# Mutating a minibinder against HybE

The target is the [NiFe]-hydrogenase assembly chaperone HybE from Betaproteobacteria.

Target sequence: MHAENPAARIKAVFRRIHVERMAGLPLLNPALEVAAVGFSRHSDDWRGVLVTPWGINLLLLPAVEDWPVPPPLERAFRQYPAGSFAFLPNHEEGLGDYLACPLISDMKPFADQETALATARACLIALDIAPGQTPADAPGAPDSLERRRFLLRGMKE

Starting binder sequence: MKYKELYNKGKEFLKENLPGIDDDFVKDILNKAILLILLYGSREYKEEMVKELIEVAKKYGKTSKKVKIVISELLDYFFELLDQ

The two are predicted to dock like this:
């Protein structure tokens, strides 16, 4: 349970994972670094987007005690205006239990960190926009509509 | 364990069990397998990981029964290494 915004702790834990587990892997995009984007409270969850050299993931962390974690082989679901999102349970030392929903797994197209961050912000905006609404896109987020369509399709998995 | 070691051992495993396979297929399978291990975190999700790796193999036209078996064995090998 996190009484305060866990963004700094998430960043520290995933920077450690980068150095201690992921270093040297060819899948890493060397132009990118770990960033915790837009973490804020949504009901019982701390919700935000984690950017890493190996992927962009929507994360939920506990904002309350007695936060349900699904048993093995099951997924947790959250309903957002954009639709239903399926999350996998996970655990990391220094962070505890959390839920992860992969958003982007191929990080090679990102030329720099600023583009990855813009994409993460666009993903967050897209979660809270119902299908058929006109999104409020930020300037310089060239694939936000395509990311929203990707997110909607990925919800069935 | 450093996942670079997993990658290198997995590369040898795939080339031994699928001789003549192209390097891009090997790279994409290994990259995906490592991401799935990190995402799922547990061998209990092996069948889900196998399904996702088979989808990668389909993009390369690799749909044979032998490829599917080798993918399943690769994950078993990775989890054995991680238990050490």
């Amino acid at each position: 349970m996190h009484a305060e915004n866990p963004a700094a702790r998430i960043k520290a834990v995933f920077r450690r994972i980068h150095v201690e587990r992921m270093a040297g892997l060819p899948l890493l995009n060397p132009a990118l670094e770990v960033a915790a984007v837009g973490f804020s409270r949504h009901s019982d969850d701390w919700r935000g987007v984690l950017v890493t050299p190996w992927g962009i993931n929507l994360l939920l962390l506990p904002a309350v005690e007695d936060w349900p974690v699904p048993p093995p082989l099951e997924r947790a679901f959250r309903q957002y205006p954009a639709g239903s999102f399926a999350f996998l349970p996970n655990h990391e030392e220094g962070l505890g239990d959390y839920l992860a929903c992969p958003l982007i797994s191929d990080m090679k197209p990102f030329a720099d960190q600023e583009t990855a961050l813009a994409t993460a912000r666009a993903c967050l905006i897209a979660l809270d926009i119902a299908p058929g609404q006109t999104p409020a896109d930020a300037p310089g987020a060239p694939d936000s509509l395509e990311r929203r369509r990707f997110l909607l399709r990925g919800m069935k998995e | 364990m450093k996942y670079k070691e997993l990658y290198n051992k997995g590369k040898e495993f795939l080339k031994e069990n699928l001789p003549g396979i192209d390097d891009d297929f090997v790279k994409d399978i290994l990259n995906k397998a490592i991401l799935l291990i990190l995402l799922y975190g547990s061998r209990e999700y092996k069948e889900e990981m196998v399904k996702e790796l088979i989808e990668v193999a389909k993009k390369y036209g690799k749909t044979s029964k032998k490829v599917k078996i080798v993918i399943s064995e690769l994950l078993d090998y990775f989890f054995e290494l991680l238990d050490q």

Every structure and every effect on binding described here is computed, with nothing measured at the bench.

1. Y40M, in the binder's second helix, sends computed binding far below that of the starting design, our baseline. The tyrosine lies against target L88 and hydrogen-bonds to target R75. With methionine, the binder cannot be placed reliably on HybE, so there are no new contacts to read. Methionine has neither the flat ring nor the hydroxyl, and either loss could be responsible. The baseline keeps Y40.

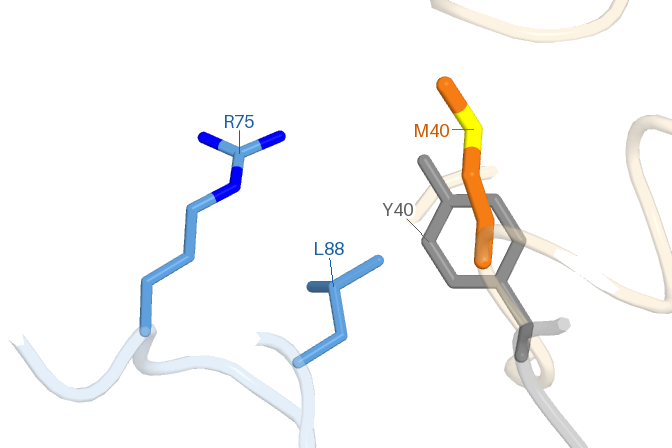
Y40M beside target R75 and L88, with the old side chain in gray, the new one in orange and target residues in blue. The close-ups each come from a single predicted structure, whose polar contacts are dashed; some don't hold up in repeat predictions, and the text doesn't count them.

2. The L38F mutant, also in helix 2, is expected to be a much weaker binder and is dropped. Leucine rests against target M22 and W54, whereas phenylalanine leaves the docking uncertain. An aromatic ring seems a natural partner for those residues, but its bulk and rigidity may be more than the site can accommodate.

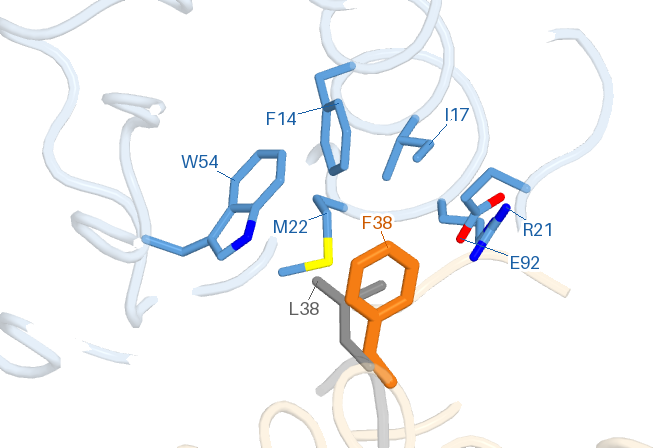
L38F superposed on the baseline pose, with target F14, I17, R21, M22, W54 and E92.

3. With N31T, earlier in the same helix, computed binding goes down sharply. The asparagine touches target L27, and the mutant has no well-defined binding mode. Threonine branches close to the backbone, which can be awkward in a helix and might also spoil the fit against the target loop. N31 stays.

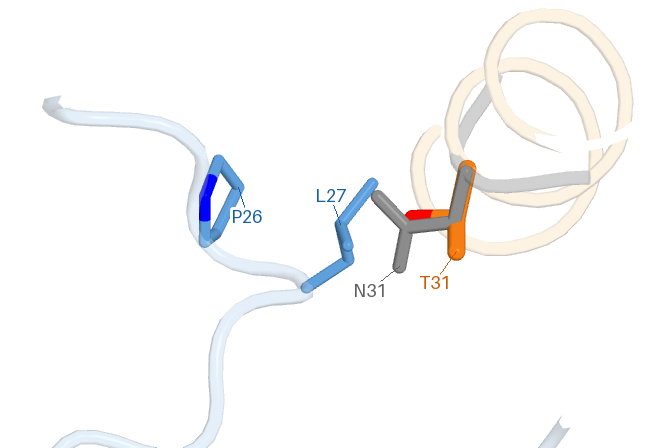
N31T next to target P26 and L27.

4. Putting lysine there instead, N31K, also lowers computed binding a great deal. The asparagine's contact with target L27 again gives way to a complex too uncertain to interpret. Lysine is comfortable in helices, so helix preference cannot explain both mutants. More likely the position suits a compact, neutral amide, though one contact is thin evidence for why. The baseline is unchanged.

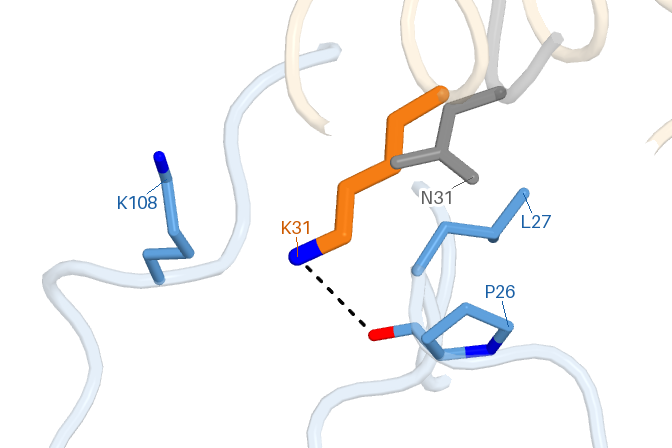
N31K with target P26, L27 and K108.

5. K2E reverses a charge in the binder's N-terminal loop, and the result is expected to be a far weaker binder. The lysine hydrogen-bonds to the backbone of target V19 and lies along target E20, while the mutant finds no dependable position. Glutamate cannot donate that hydrogen bond and would bring a negative charge near an acidic residue, which plausibly accounts for the loss. K2 is retained.

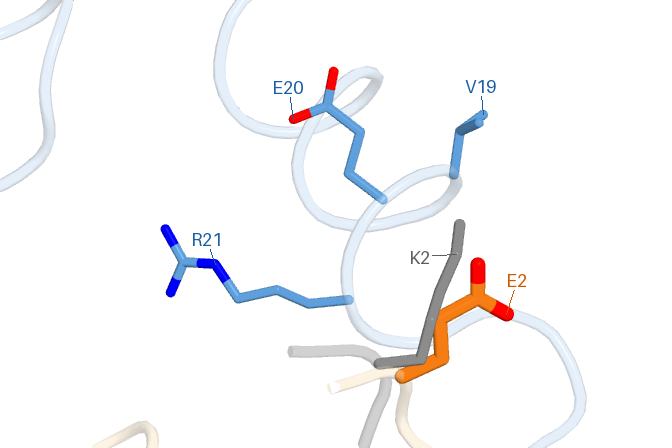
K2E overlaid on the baseline pose, alongside target V19, E20 and R21.

6. Computed binding falls steeply with L35E, in helix 2. The leucine sits against target L27 and W54, a thoroughly hydrophobic pair, and with glutamate the model no longer settles on an interface. The likely cost is stripping water from a carboxylate to press it against a nonpolar surface. The mutation is discarded.

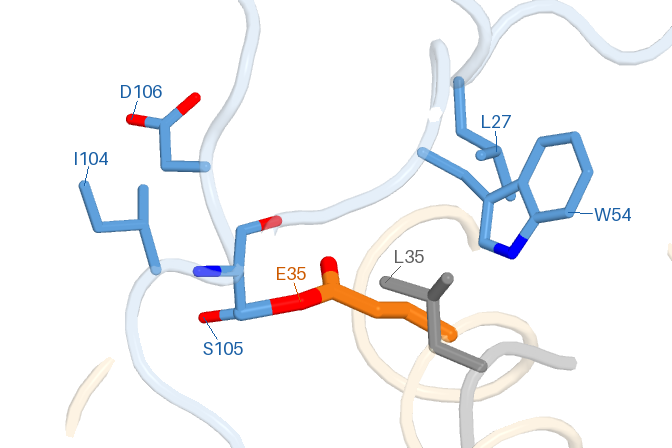
L35E among target L27, W54, I104, S105 and D106.

7. K4L, in the first helix, is expected to make a much weaker binder, so the starting design remains the baseline. The lysine contacts target G24; where the leucine would sit is unclear, because the whole docking becomes doubtful. Losing a charged, water-friendly side chain may matter, but that modest contact does not explain so large an effect.

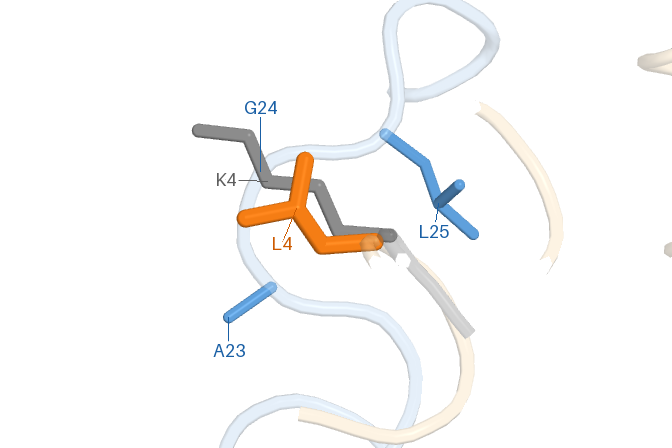
K4L superposed on the baseline pose, near target A23, G24 and L25.

8. With L38Q, in helix 2, computed binding goes up by a large margin. Leucine touched target M22 and W54. Glutamine keeps the M22 contact, gives up W54 and forms a hydrogen bond to target R21. This suggests a site on the border between nonpolar and polar surface, where a slender side chain with an amide tip can reach the arginine and bond with it as neither leucine nor phenylalanine can. This mutant becomes the baseline.

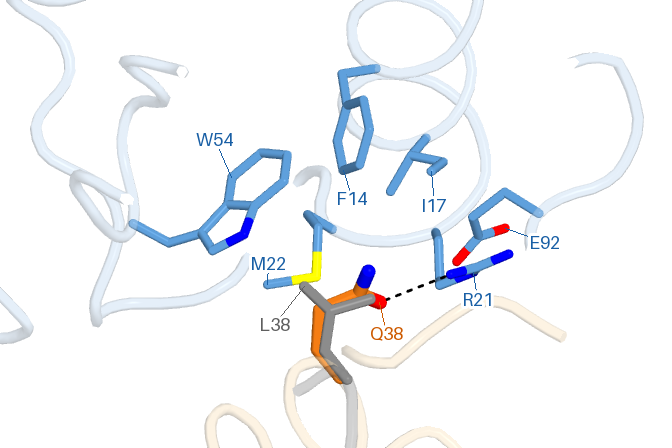
L38Q surrounded by target F14, I17, R21, M22, W54 and E92.

9. E44D, in the loop after helix 2, leaves computed binding about where it was. Glutamate touches target P72, and the shorter aspartate touches its neighbor L73. The charge is preserved and one contact replaces another on the same target loop, apparently an even trade. The baseline keeps E44.

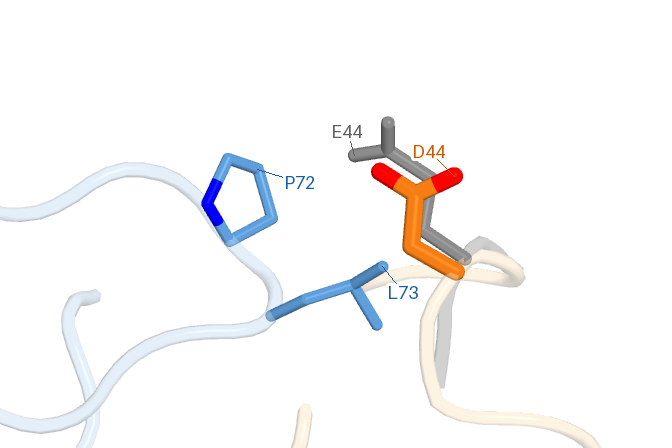
E44D beside target P72 and L73.

10. The Q38G mutant is expected to be a far weaker binder than the baseline. Glycine removes the side chain that bonded to target R21 and leaned on target M22, and no trustworthy docking remains. It also makes helices more flexible, so the damage may reach beyond the missing contacts. Q38 stays.

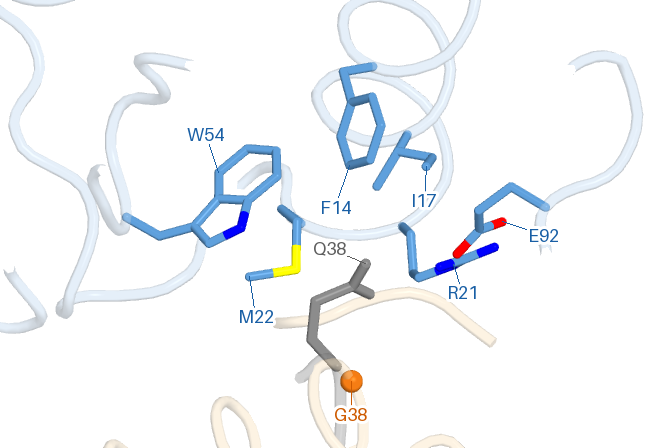
Q38G overlaid on the baseline pose, with target R21, M22, W54 and nearby residues.

11. Y45M, in the loop following helix 2, makes no appreciable difference to computed binding. Tyrosine contacts target L73 and hydrogen-bonds to its backbone, while methionine keeps the contact without the bond. That bond therefore seems to contribute little, perhaps because water can satisfy the backbone just as well. The mutation is not carried forward.

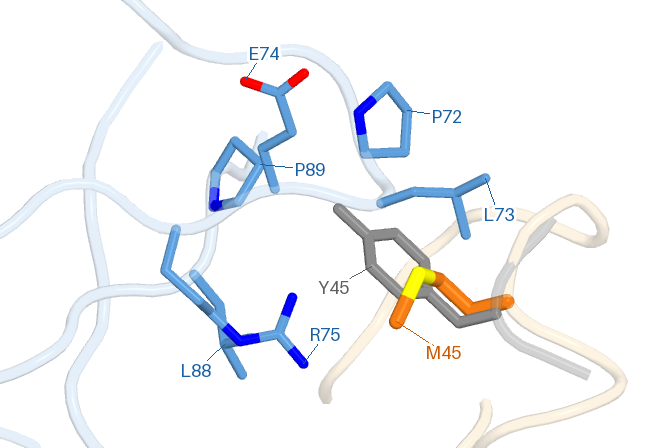
Y45M with target P72, L73, E74, R75, L88 and P89.

12. Computed binding holds steady with E48D, in the third helix. The glutamate has no persistent target partner in this baseline, whereas aspartate makes a salt bridge with target R75. An ion pair near solvent often does little more than repay the cost of dehydrating its charges, which may be why the added contact brings no gain. E48 is kept.

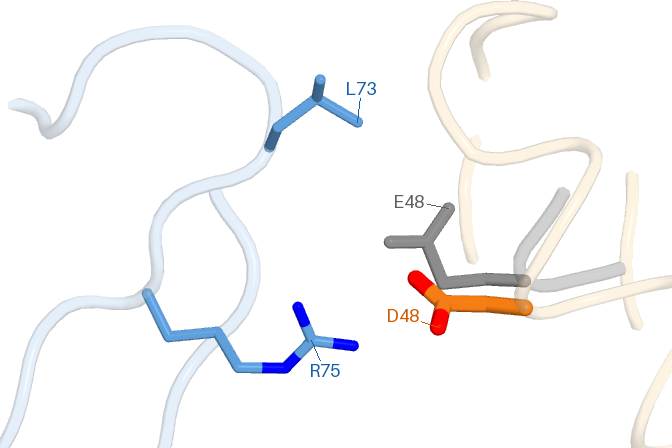
E48D near target L73 and R75.

13. Q38P drives computed binding far down and is set aside. The glutamine's contacts with target R21 and M22 give way to an unresolved binding mode. Proline offers no polar tip for the arginine and lacks the backbone NH that a helix relies on, so it could also disturb the neighboring binder residues L39 and Y40.

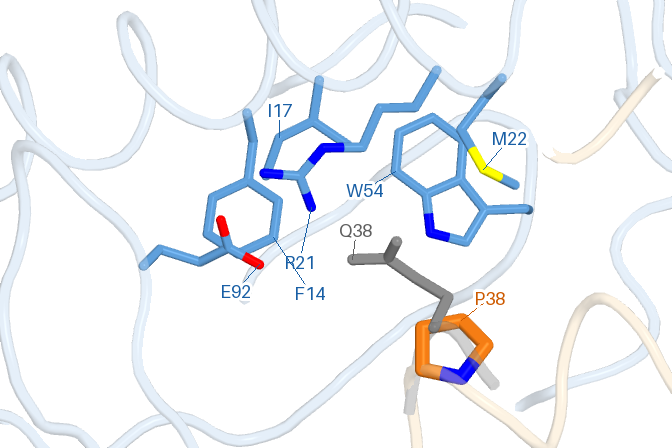
Q38P among target F14, I17, R21, M22, W54 and E92.

14. The E48L mutant, in helix 3, is expected to bind about as well as the baseline. Where glutamate had no steady contact, leucine just grazes target L73, and elsewhere binder I34 loses touch with target L27. With glutamate, aspartate and leucine all faring alike, position 48 appears to carry little of the interface. The baseline stands.

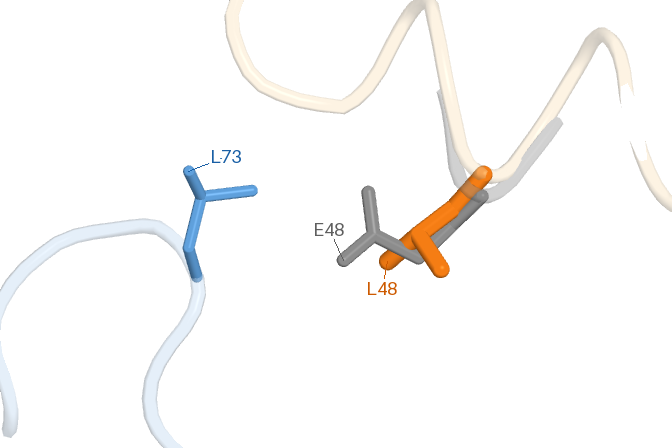
E48L beside target L73.

15. Y7M, in helix 1, brings a large drop in computed binding. Tyrosine lies against target P26, but methionine makes no lasting contact, and the binder shifts. Binder Y3 loses its backbone-to-backbone hydrogen bond with target R21, along with its packing against R21 and M22. Instead, binder Y3 and N31 meet target P26, and binder K32 meets target L27. Aromatic rings pair well with proline, and this pairing probably helps hold helix 1 in register. The new contacts evidently do not compensate, and Y7 is retained.

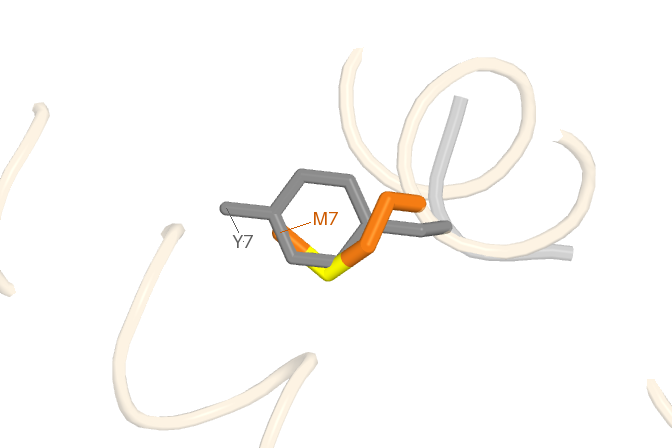
Y7M, with the baseline binder superposed on the mutant's pose.

16. K4E, in the same helix, is expected to give a much weaker binder. The lysine's contact with target G24 disappears, and glutamate finds no stable partner. The binder slips much as it did with Y7M: its Y3 lets go of target R21 and M22, backbone hydrogen bond included, its Y3 and N31 move onto target P26, and its K32 reaches target L27. Two different mutations thus share a rearrangement and a heavy penalty, suggesting that the original seating of Y3 matters. The baseline keeps K4.

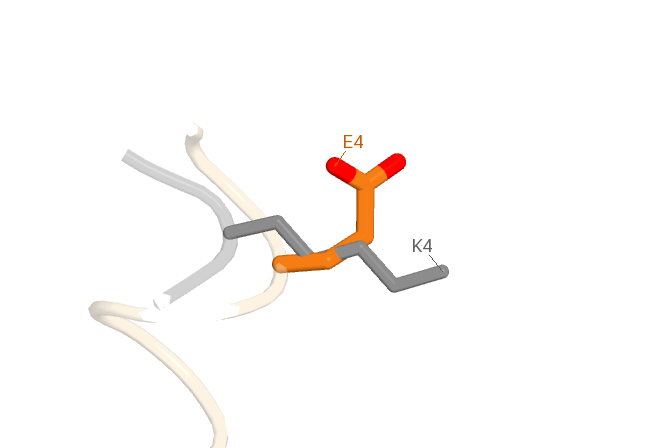
K4E, with the baseline binder overlaid on the mutant's pose.

17. With G41Q, in the loop just past helix 2, computed binding goes up. Glycine only brushed target N90. Glutamine lies against N90 and hydrogen-bonds to the backbone of target H91 and to target E92. An amide can both donate and accept hydrogen bonds, which suits this polar strand, and the gain probably comes from engaging surface that glycine could not reach. G41Q joins L38Q in the baseline.

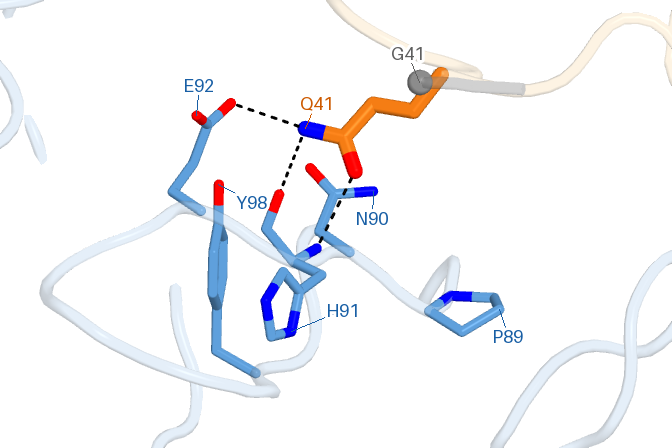
G41Q alongside target P89, N90, H91, E92 and Y98.

18. K4L, tried on this new baseline, leaves computed binding essentially unchanged. Leucine contacts target G24 just as lysine does. The same mutation was very costly in the starting design, so its effect depends on the background. The binder's Q38 and Q41 may anchor it well enough to absorb the change, although their separate roles in that tolerance are untested. K4 stays.

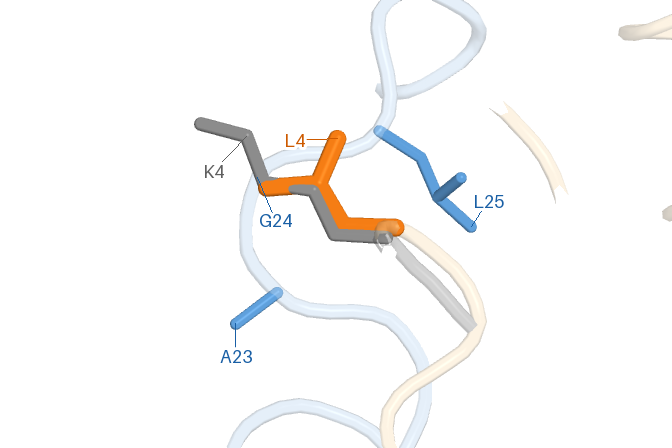
K4L next to target A23, G24 and L25.

The best design carries L38Q and G41Q. Its interface is modelled with confidence, and it is expected to be a much stronger binder than the starting design.

Final binder sequence: MKYKELYNKGKEFLKENLPGIDDDFVKDILNKAILLIQLYQSREYKEEMVKELIEVAKKYGKTSKKVKIVISELLDYFFELLDQ

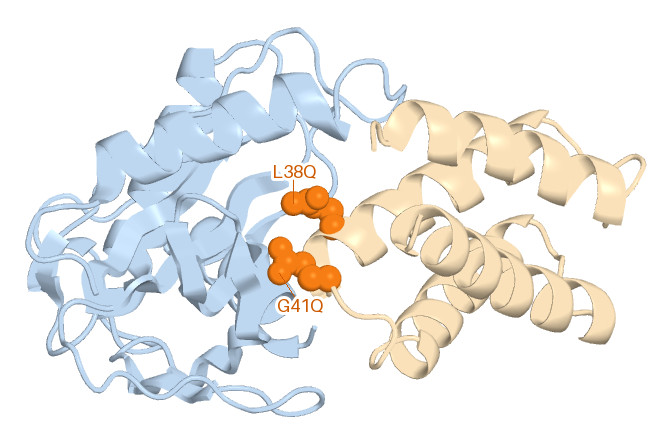
The whole final complex, with the target in pale blue, the binder in pale orange and the side chains introduced by L38Q and G41Q as orange spheres.

Against HybE, the predictions favor a hydrophobic helix face with well-placed amides at its edge. In the final model, binder I34 and L35 together cover target L25, L27 and W54, while binder L39 meets target L88 and P102 and binder Y40 also rests on L88. Leucine at 35 and tyrosine at 40 are worth keeping; positions 34 and 39 were not varied. The computed gains come from glutamine at binder position 38, bonding to target R21, and at 41, bonding to the target strand at H91 and E92.

The predictions also favor preserving the binder's hold on the target stretch from V19 to L27. That means lysine at binder position 2, Y3 seated against target R21 and M22, tyrosine at 7 over target P26, and asparagine at 31. Lysine is the safest choice at binder position 4, where leucine is tolerated only in the most improved background. Binder positions 44, 45 and 48 are forgiving of the substitutions tried, and gaining or losing a polar contact there has little computed effect. The binder changes to avoid are glutamate at 2, 4 or 35, methionine at 7 or 40, threonine or lysine at 31, and phenylalanine, glycine or proline at 38.